Scientist: The target is bacterial methionine–tRNA ligase: MKEQITYDIFDKVDIRVGTVISVKKNEKARKPSLVVEVDFGEEIGIKQSSAQITHYYNEENLKGKQVIGVCNFAEKNIAGVVSQVLILGSIDKEGKVILVHPSQKSENGLPIA

The starting nanobody, numbered sequentially along its chain, is: EVKLVESGGGLVQPGGSLRLSCAASGFTLSTYELGWYRQTPGKQRDLVADISLDGSTYYGDSVKGRFTISRDNTKNTVYLQMNSLKPEDTAVYYCAAFGILADGFDYWGQGTQVTVSS

This is the structural model for those sequences.
């Protein structure tokens, strides 16, 4: 189990619901990856991320789905890919990811608490 | 604070062995892909070895069969066992941790010098 935190640390993490609007393979990645664009609503806008999620997800089955993302990281542009958001998922011992979705459709940009 | 710290570098004769260690503090390695890279002055970092979450490993052609990467998630540490060392292996060795949910969110150590000379 990780170290204990105080609520102020959690409250600094800007976590939002968004909808995947675009999915493409990341041709520049060392490992099989997808580049996703996610609509986080009017305030935050469209953000992209690259993630190793190809075990269960592809261009067909992820577009239009809602995801949960951390939106307040500084941008990273390494190897020509800009990641602007961290999408959340469970990671098993083999690195297989199951993404976190809202249980019902939610409005893009709503905060997660 | 978040950091990776390499250790175990040094001077060794050709044909010798060294074991590098890289310990993480401020985060856990269990959900990260891990790798070792090396750099000589004036050149880009070259991949030496990496280890995936499922335990599969990759090695650069020049070190295959001589180097072994391993991870110990309970000690929050990644290792590089280097055998049959050659002068061409002389470099600064860096460990790196790569997040699988967001490429570009990675951590790098400060490096440890390995020198192979008689």
């Amino acid at each position: 189990m990780k170290e204990q935190i105080t609520y102020d640390i959690f409250d600094k993490v800007d976590i939002r619901v968004g909808t995947v609007i675009s999915v493409k393979k990341n041709e520049k990645a060392r490992k099989p990856s997808l580049v996703v664009e996610v609509d986080f609503g009017e305030e935050i806008g469209i953000k992209q991320s690259s993630a190793q999620i190809t075990h269960y997800y592809n261009e067909e089955n992820l577009k239009g789905k809602q995801v949960i993302g951390v939106c307040n990281f500084a941008e990273k542009n390494i190897a020509g890919v800009v990641s602007q958001v961290l999408i959340l998922g469970s990671i098993d011992k083999e690195g297989k990811v199951i993404l976190v979705h809202p249980s019902q459709k939610s409005e893009n940009g709503l905060p997660i608490a | 604070e978040v950091k990776l710290v390499e250790s175990g570098g040094g001077l060794v004769q050709p044909g010798g062995s060294l074991r590098l260690s890289c310990a993480a503090s401020g985060f856990t390695l269990s959900t990260y892909e891990l790798g070792w890279y090396r750099q000589t002055p004036g050149k880009q970092r070259d991949l030496v070895a990496d280890i995936s979450l499922d335990g599969s490993t990759y090695y650069g052609d020049s070190v295959k069969g001589r180097f072994t990467i391993s991870r110990d998630n309970t000690k929050n540490t990644v290792y590089l066992q280097m055998n049959s060392l050659k002068p061409e292996d002389t470099a600064v060795y860096y460990c790196a941790a790569f997040g699988i949910l967001a490429d570009g969110f990675d951590y790098w150590g400060q490096g440890t010098q390995v020198t192979v000379s008689s």

Colleague: Every structure and binding outcome here is a computed prediction, not a measurement.

Scientist: What would you anticipate from L53→F in the binder's CDR2?

Colleague: A decline in predicted binding. Leucine rests against target G95. Phenylalanine also reaches target I91 and K93, but binder L101 loses contact with target L88. The larger ring may unsettle packing elsewhere.

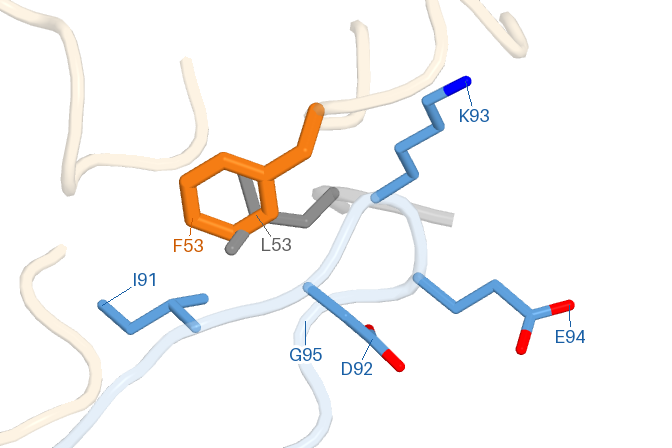
L53→F near target I91, K93 and G95, with the old side chain gray, the new one orange and target residues blue. These views use one predicted model apiece and draw its polar contacts as dashes; a bond that most other predictions lack is treated as absent in the text.

Scientist: Would S52→E, next door, be preferred over the current lead?

Colleague: No, neither is predicted to bind better. A hydrogen bond to target K31 becomes a salt bridge, while binder D50 loses its own bridge to that lysine. Binder E33 gains a bridge to target R30, and binder F105 meets target L86. The gains and the loss may cancel.

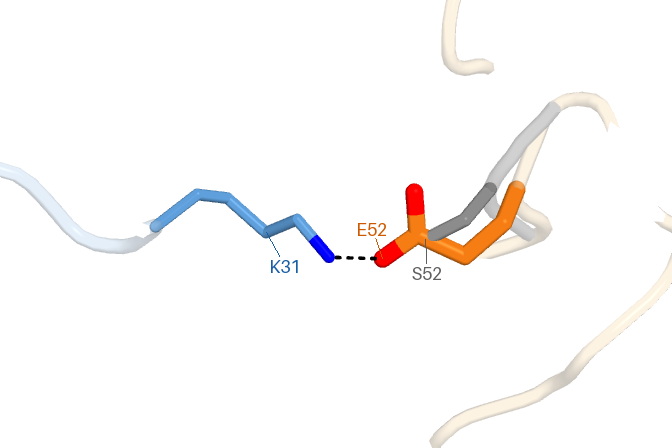
S52→E beside target K31.

Scientist: How does L101→Y in CDR3 affect the binder's hold?

Colleague: The predicted hold is greatly reduced. Leucine nestles among target L88, G89, I91 and V97, whereas the tyrosine variant cannot be placed reliably. This hydrophobic patch may lack room for the ring.

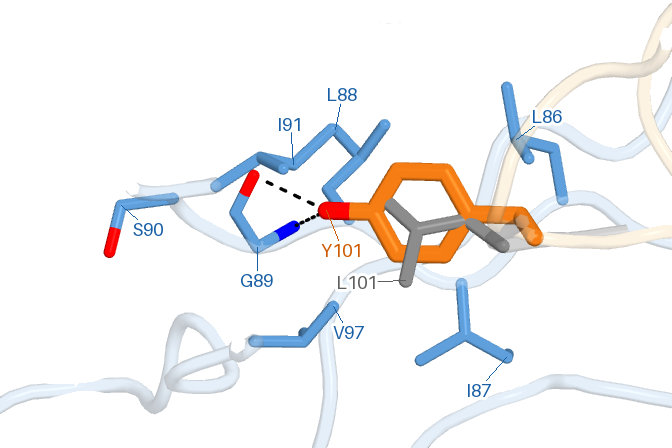
L101→Y near target L88, G89, I91 and V97.

Scientist: What do you expect from L53→E?

Colleague: A steep decline in predicted binding. No dependable pose emerges to show what replaces leucine's contact with target G95. A negative charge near target E94 may be unwelcome.

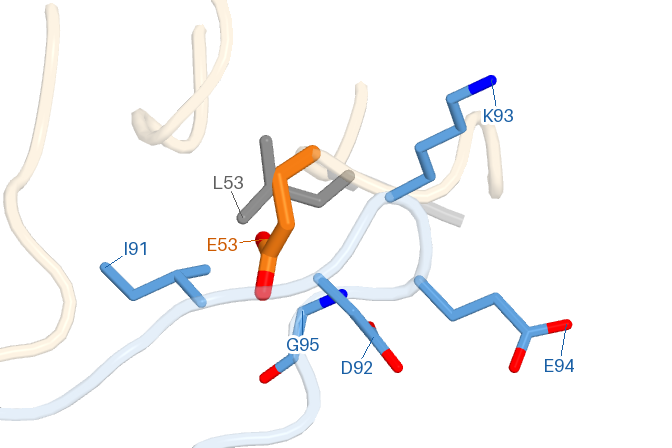
L53→E laid onto the earlier design's pose, near target I91 through G95.

Scientist: Would L101→Q be preferred?

Colleague: No, the current lead is predicted to bind far better. This variant also lacks a trustworthy pose. Glutamine is close to leucine in size, which suggests that the patch around target I91 and V97 needs a nonpolar partner.

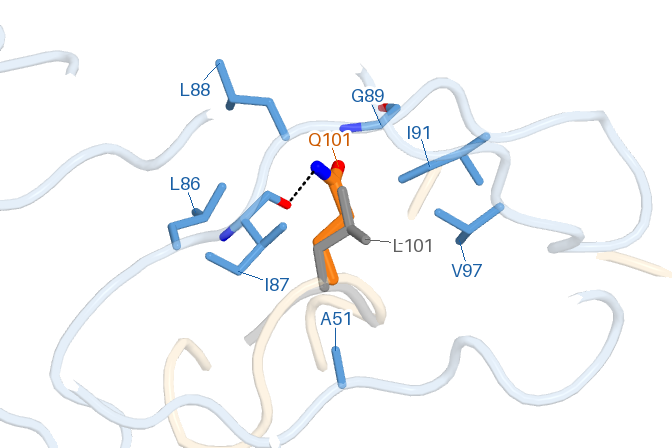
L101→Q near target L88, I91 and V97.

Scientist: Does D103→E in CDR3 change the hold?

Colleague: Yes, the modelled hold becomes firmer, and this becomes the current lead. Aspartate hydrogen-bonds to target S50 through both side chain and backbone. Glutamate keeps those bonds, adds others to target S33 and Q52, and gains a backbone hydrogen bond to target S83. Its extra carbon probably brings these polar partners within reach.

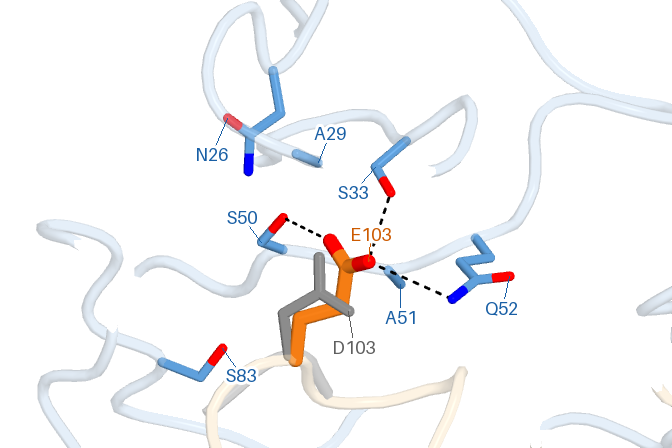
D103→E among target S33, S50, Q52 and S83.

Scientist: What would you anticipate from F105→L, also in CDR3?

Colleague: Essentially no predicted change. Phenylalanine lies against target F73, K76 and S83, and leucine keeps only F73. Other contacts may compensate: binder L101 touches target L86 and makes a backbone hydrogen bond to target S49, while binder D106 makes one to target K76.

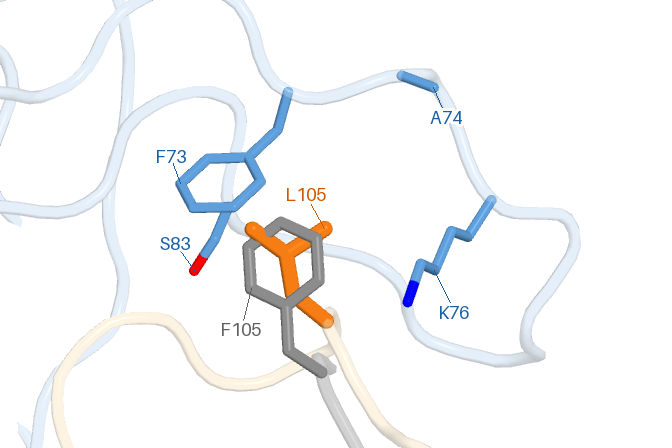
F105→L beside target F73, K76 and S83.

Scientist: Would L53→N be favored over the current lead?

Colleague: No, the lead is expected to bind better. Both side chains touch target E94 and G95, but binder E103 loses its hydrogen bond to target Q52. A polar amide may suit this spot less well than a hydrocarbon.

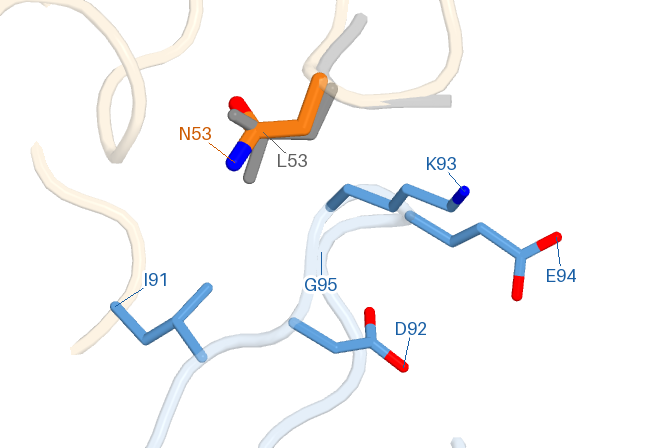
L53→N beside target E94 and G95.

Scientist: What does L53→I do to the hold?

Colleague: The predicted hold becomes firmer, so the edit is kept. Isoleucine still meets target G95 but leans on K93 instead of E94. Its earlier branching may fit this target loop better while keeping the contact nonpolar.

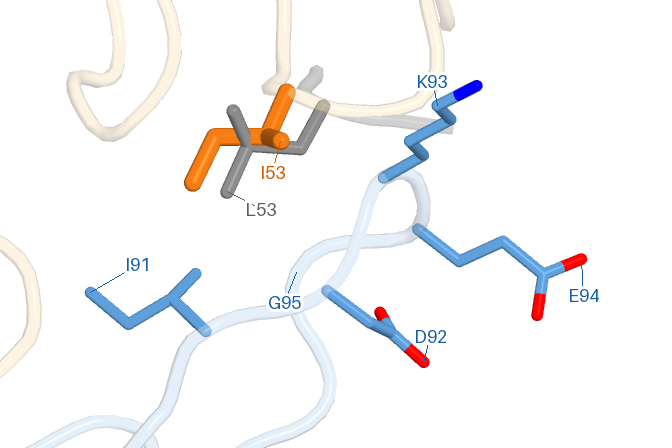
L53→I beside target K93, E94 and G95.

Scientist: What do you expect this round from S52→Y?

Colleague: Essentially no change in computed binding. Serine's hydrogen bond to target K31 gives way to tyrosine packing against the same lysine, apparently an even trade. Serine stays.

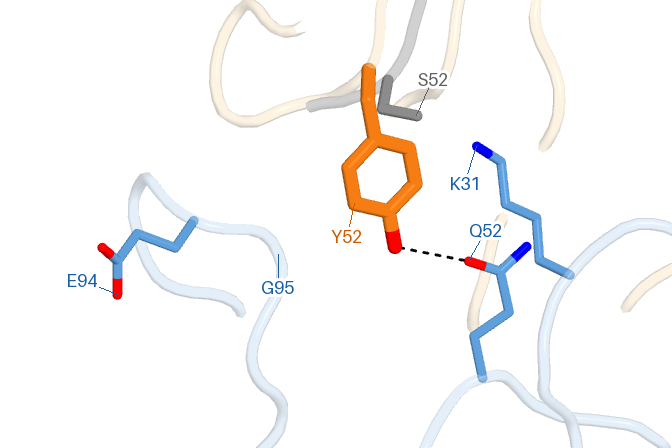
S52→Y near target K31, Q52 and E94.

Scientist: Would A102→M in CDR3 be preferred?

Colleague: No, neither has a predicted advantage. Alanine touches target L86, and methionine extends to target F73, S83, Q84 and V85 as well. The contacts don't explain why that brings no benefit.

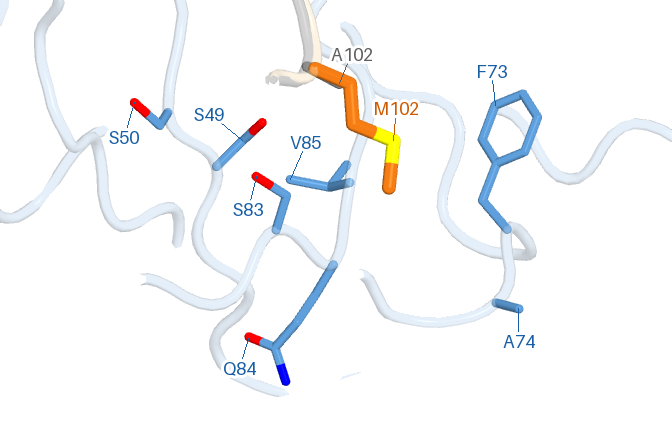
A102→M near target F73, S83, Q84 and V85.

Scientist: Does E33→N in CDR1 alter the hold?

Colleague: Yes, the modelled hold tightens, and the edit joins the current lead. Glutamate lies against target K31 and forms a salt bridge with it, while asparagine hydrogen-bonds to target Q52 instead. Pulling a charge out of water is costly, so a well-placed neutral bond may be worth more here.

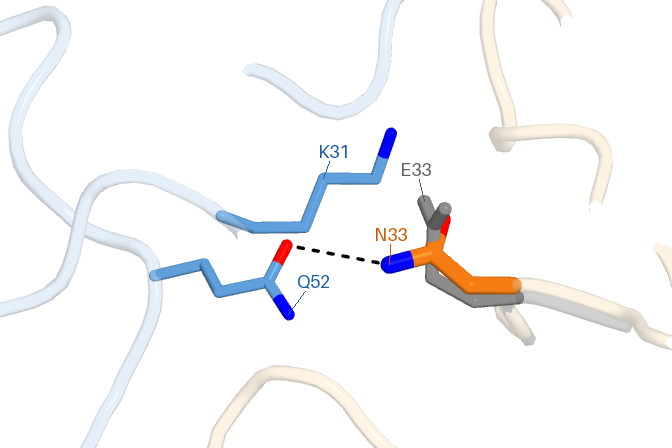
E33→N with target K31 and Q52.

Scientist: With binder N33 in place, what would you anticipate from A102→M?

Colleague: Again, essentially no predicted change. Methionine makes the same added contacts beyond target L86. Perhaps immobilizing its flexible chain offsets the packing. Alanine stays.

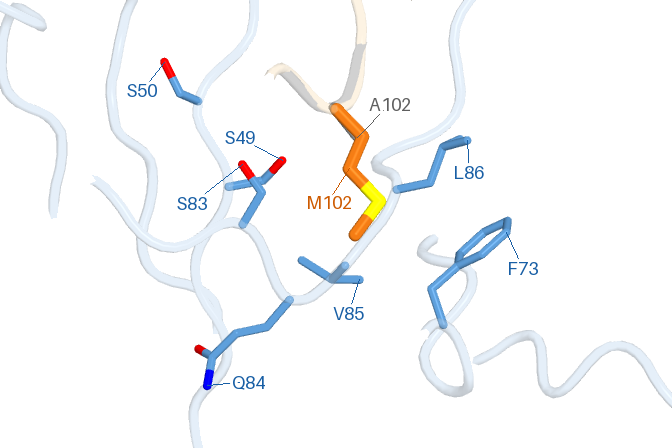
A102→M near target F73, V85 and L86.

Scientist: Would T31→I in CDR1 be favored?

Colleague: No, the two are predicted to bind about equally. Either residue rests on target I91, so threonine's hydroxyl seems dispensable. Binder I100 gains contact with target V97, without evident benefit.

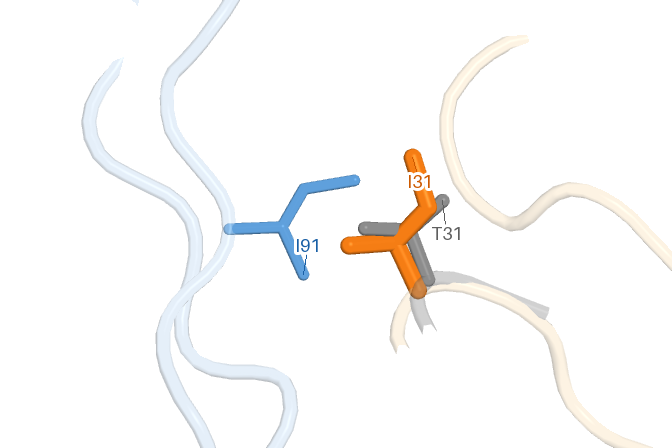
T31→I beside target I91.

Scientist: How does I53→T affect the hold?

Colleague: The predicted hold drops sharply. Packing against target K93 and G95 gives way to a hydrogen bond to the G95 backbone. Binder I100 newly touches target G95, and binder F105 touches target K76, but these apparently cannot compensate. Threonine branches as isoleucine does, so nonpolar bulk is probably what is missing.

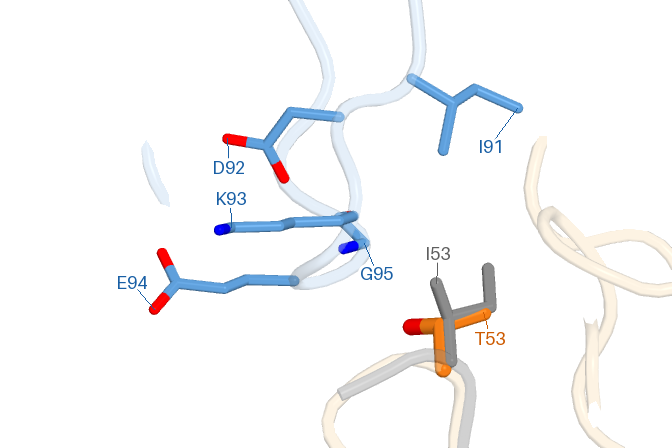
I53→T beside target K93 and G95.

Scientist: What do you expect from D50→Q in CDR2?

Colleague: A large decline in predicted binding. The salt bridge to target R30 becomes a hydrogen bond from a neutral amide, although binder F105 gains contact with target K76. The negative charge likely matters, though glutamine's greater length could also contribute.

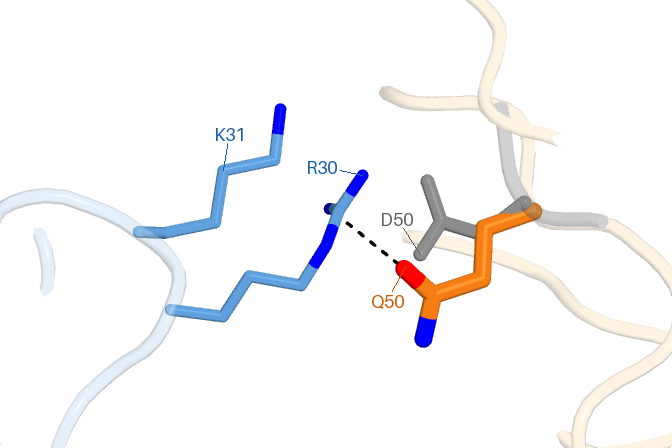
D50→Q with target R30 and K31.

Scientist: Would G99→N in CDR3 be preferred over the current lead?

Colleague: No, neither is expected to bind better. Glycine has no persistent target contact, and asparagine only grazes target L86, probably too lightly to matter.

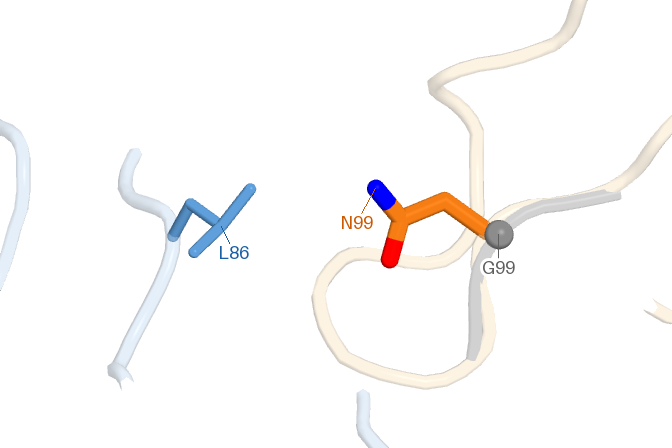
G99→N near target L86.

Scientist: Which design comes out best overall?

Colleague: The one carrying D103→E, L53→I and E33→N. It has a confidently modelled interface and is predicted to bind far better than the start: EVKLVESGGGLVQPGGSLRLSCAASGFTLSTYNLGWYRQTPGKQRDLVADISIDGSTYYGDSVKGRFTISRDNTKNTVYLQMNSLKPEDTAVYYCAAFGILAEGFDYWGQGTQVTVSS

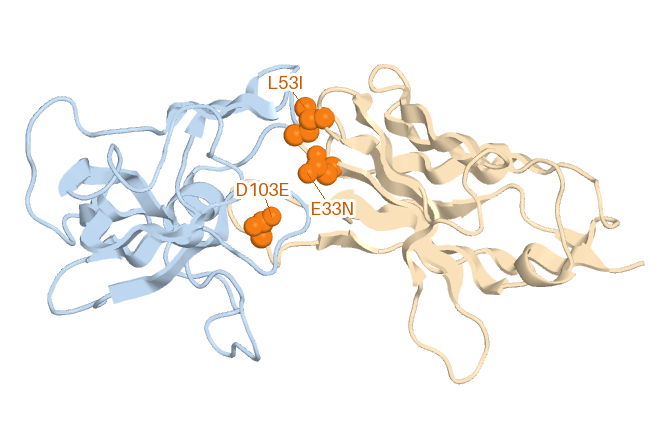
The final complex, with the target pale blue, the binder pale orange and side chains that differ from the start as orange spheres.

Scientist: What does this target want from a binder?

Colleague: The predictions favor medium-sized aliphatic side chains at two binder positions: leucine at 101, against target L86, G89, I91 and V97, and isoleucine at 53, against target K93 and G95. The aromatic and polar replacements tried at both are best avoided.

They also favor well-placed polar groups. Glutamate at binder 103 reaches target S33, S50 and Q52, while the backbones of binder I100 and E103 pair with the target's backbone. Aspartate at binder 50 is worth keeping opposite target R30, yet at binder 33 a neutral asparagine facing target Q52 is preferred to a salt bridge.

Binder positions 31, 52, 99, 102 and 105 tolerate the edits tried without predicted gain, so extra contact alone is a poor reason to enlarge a side chain.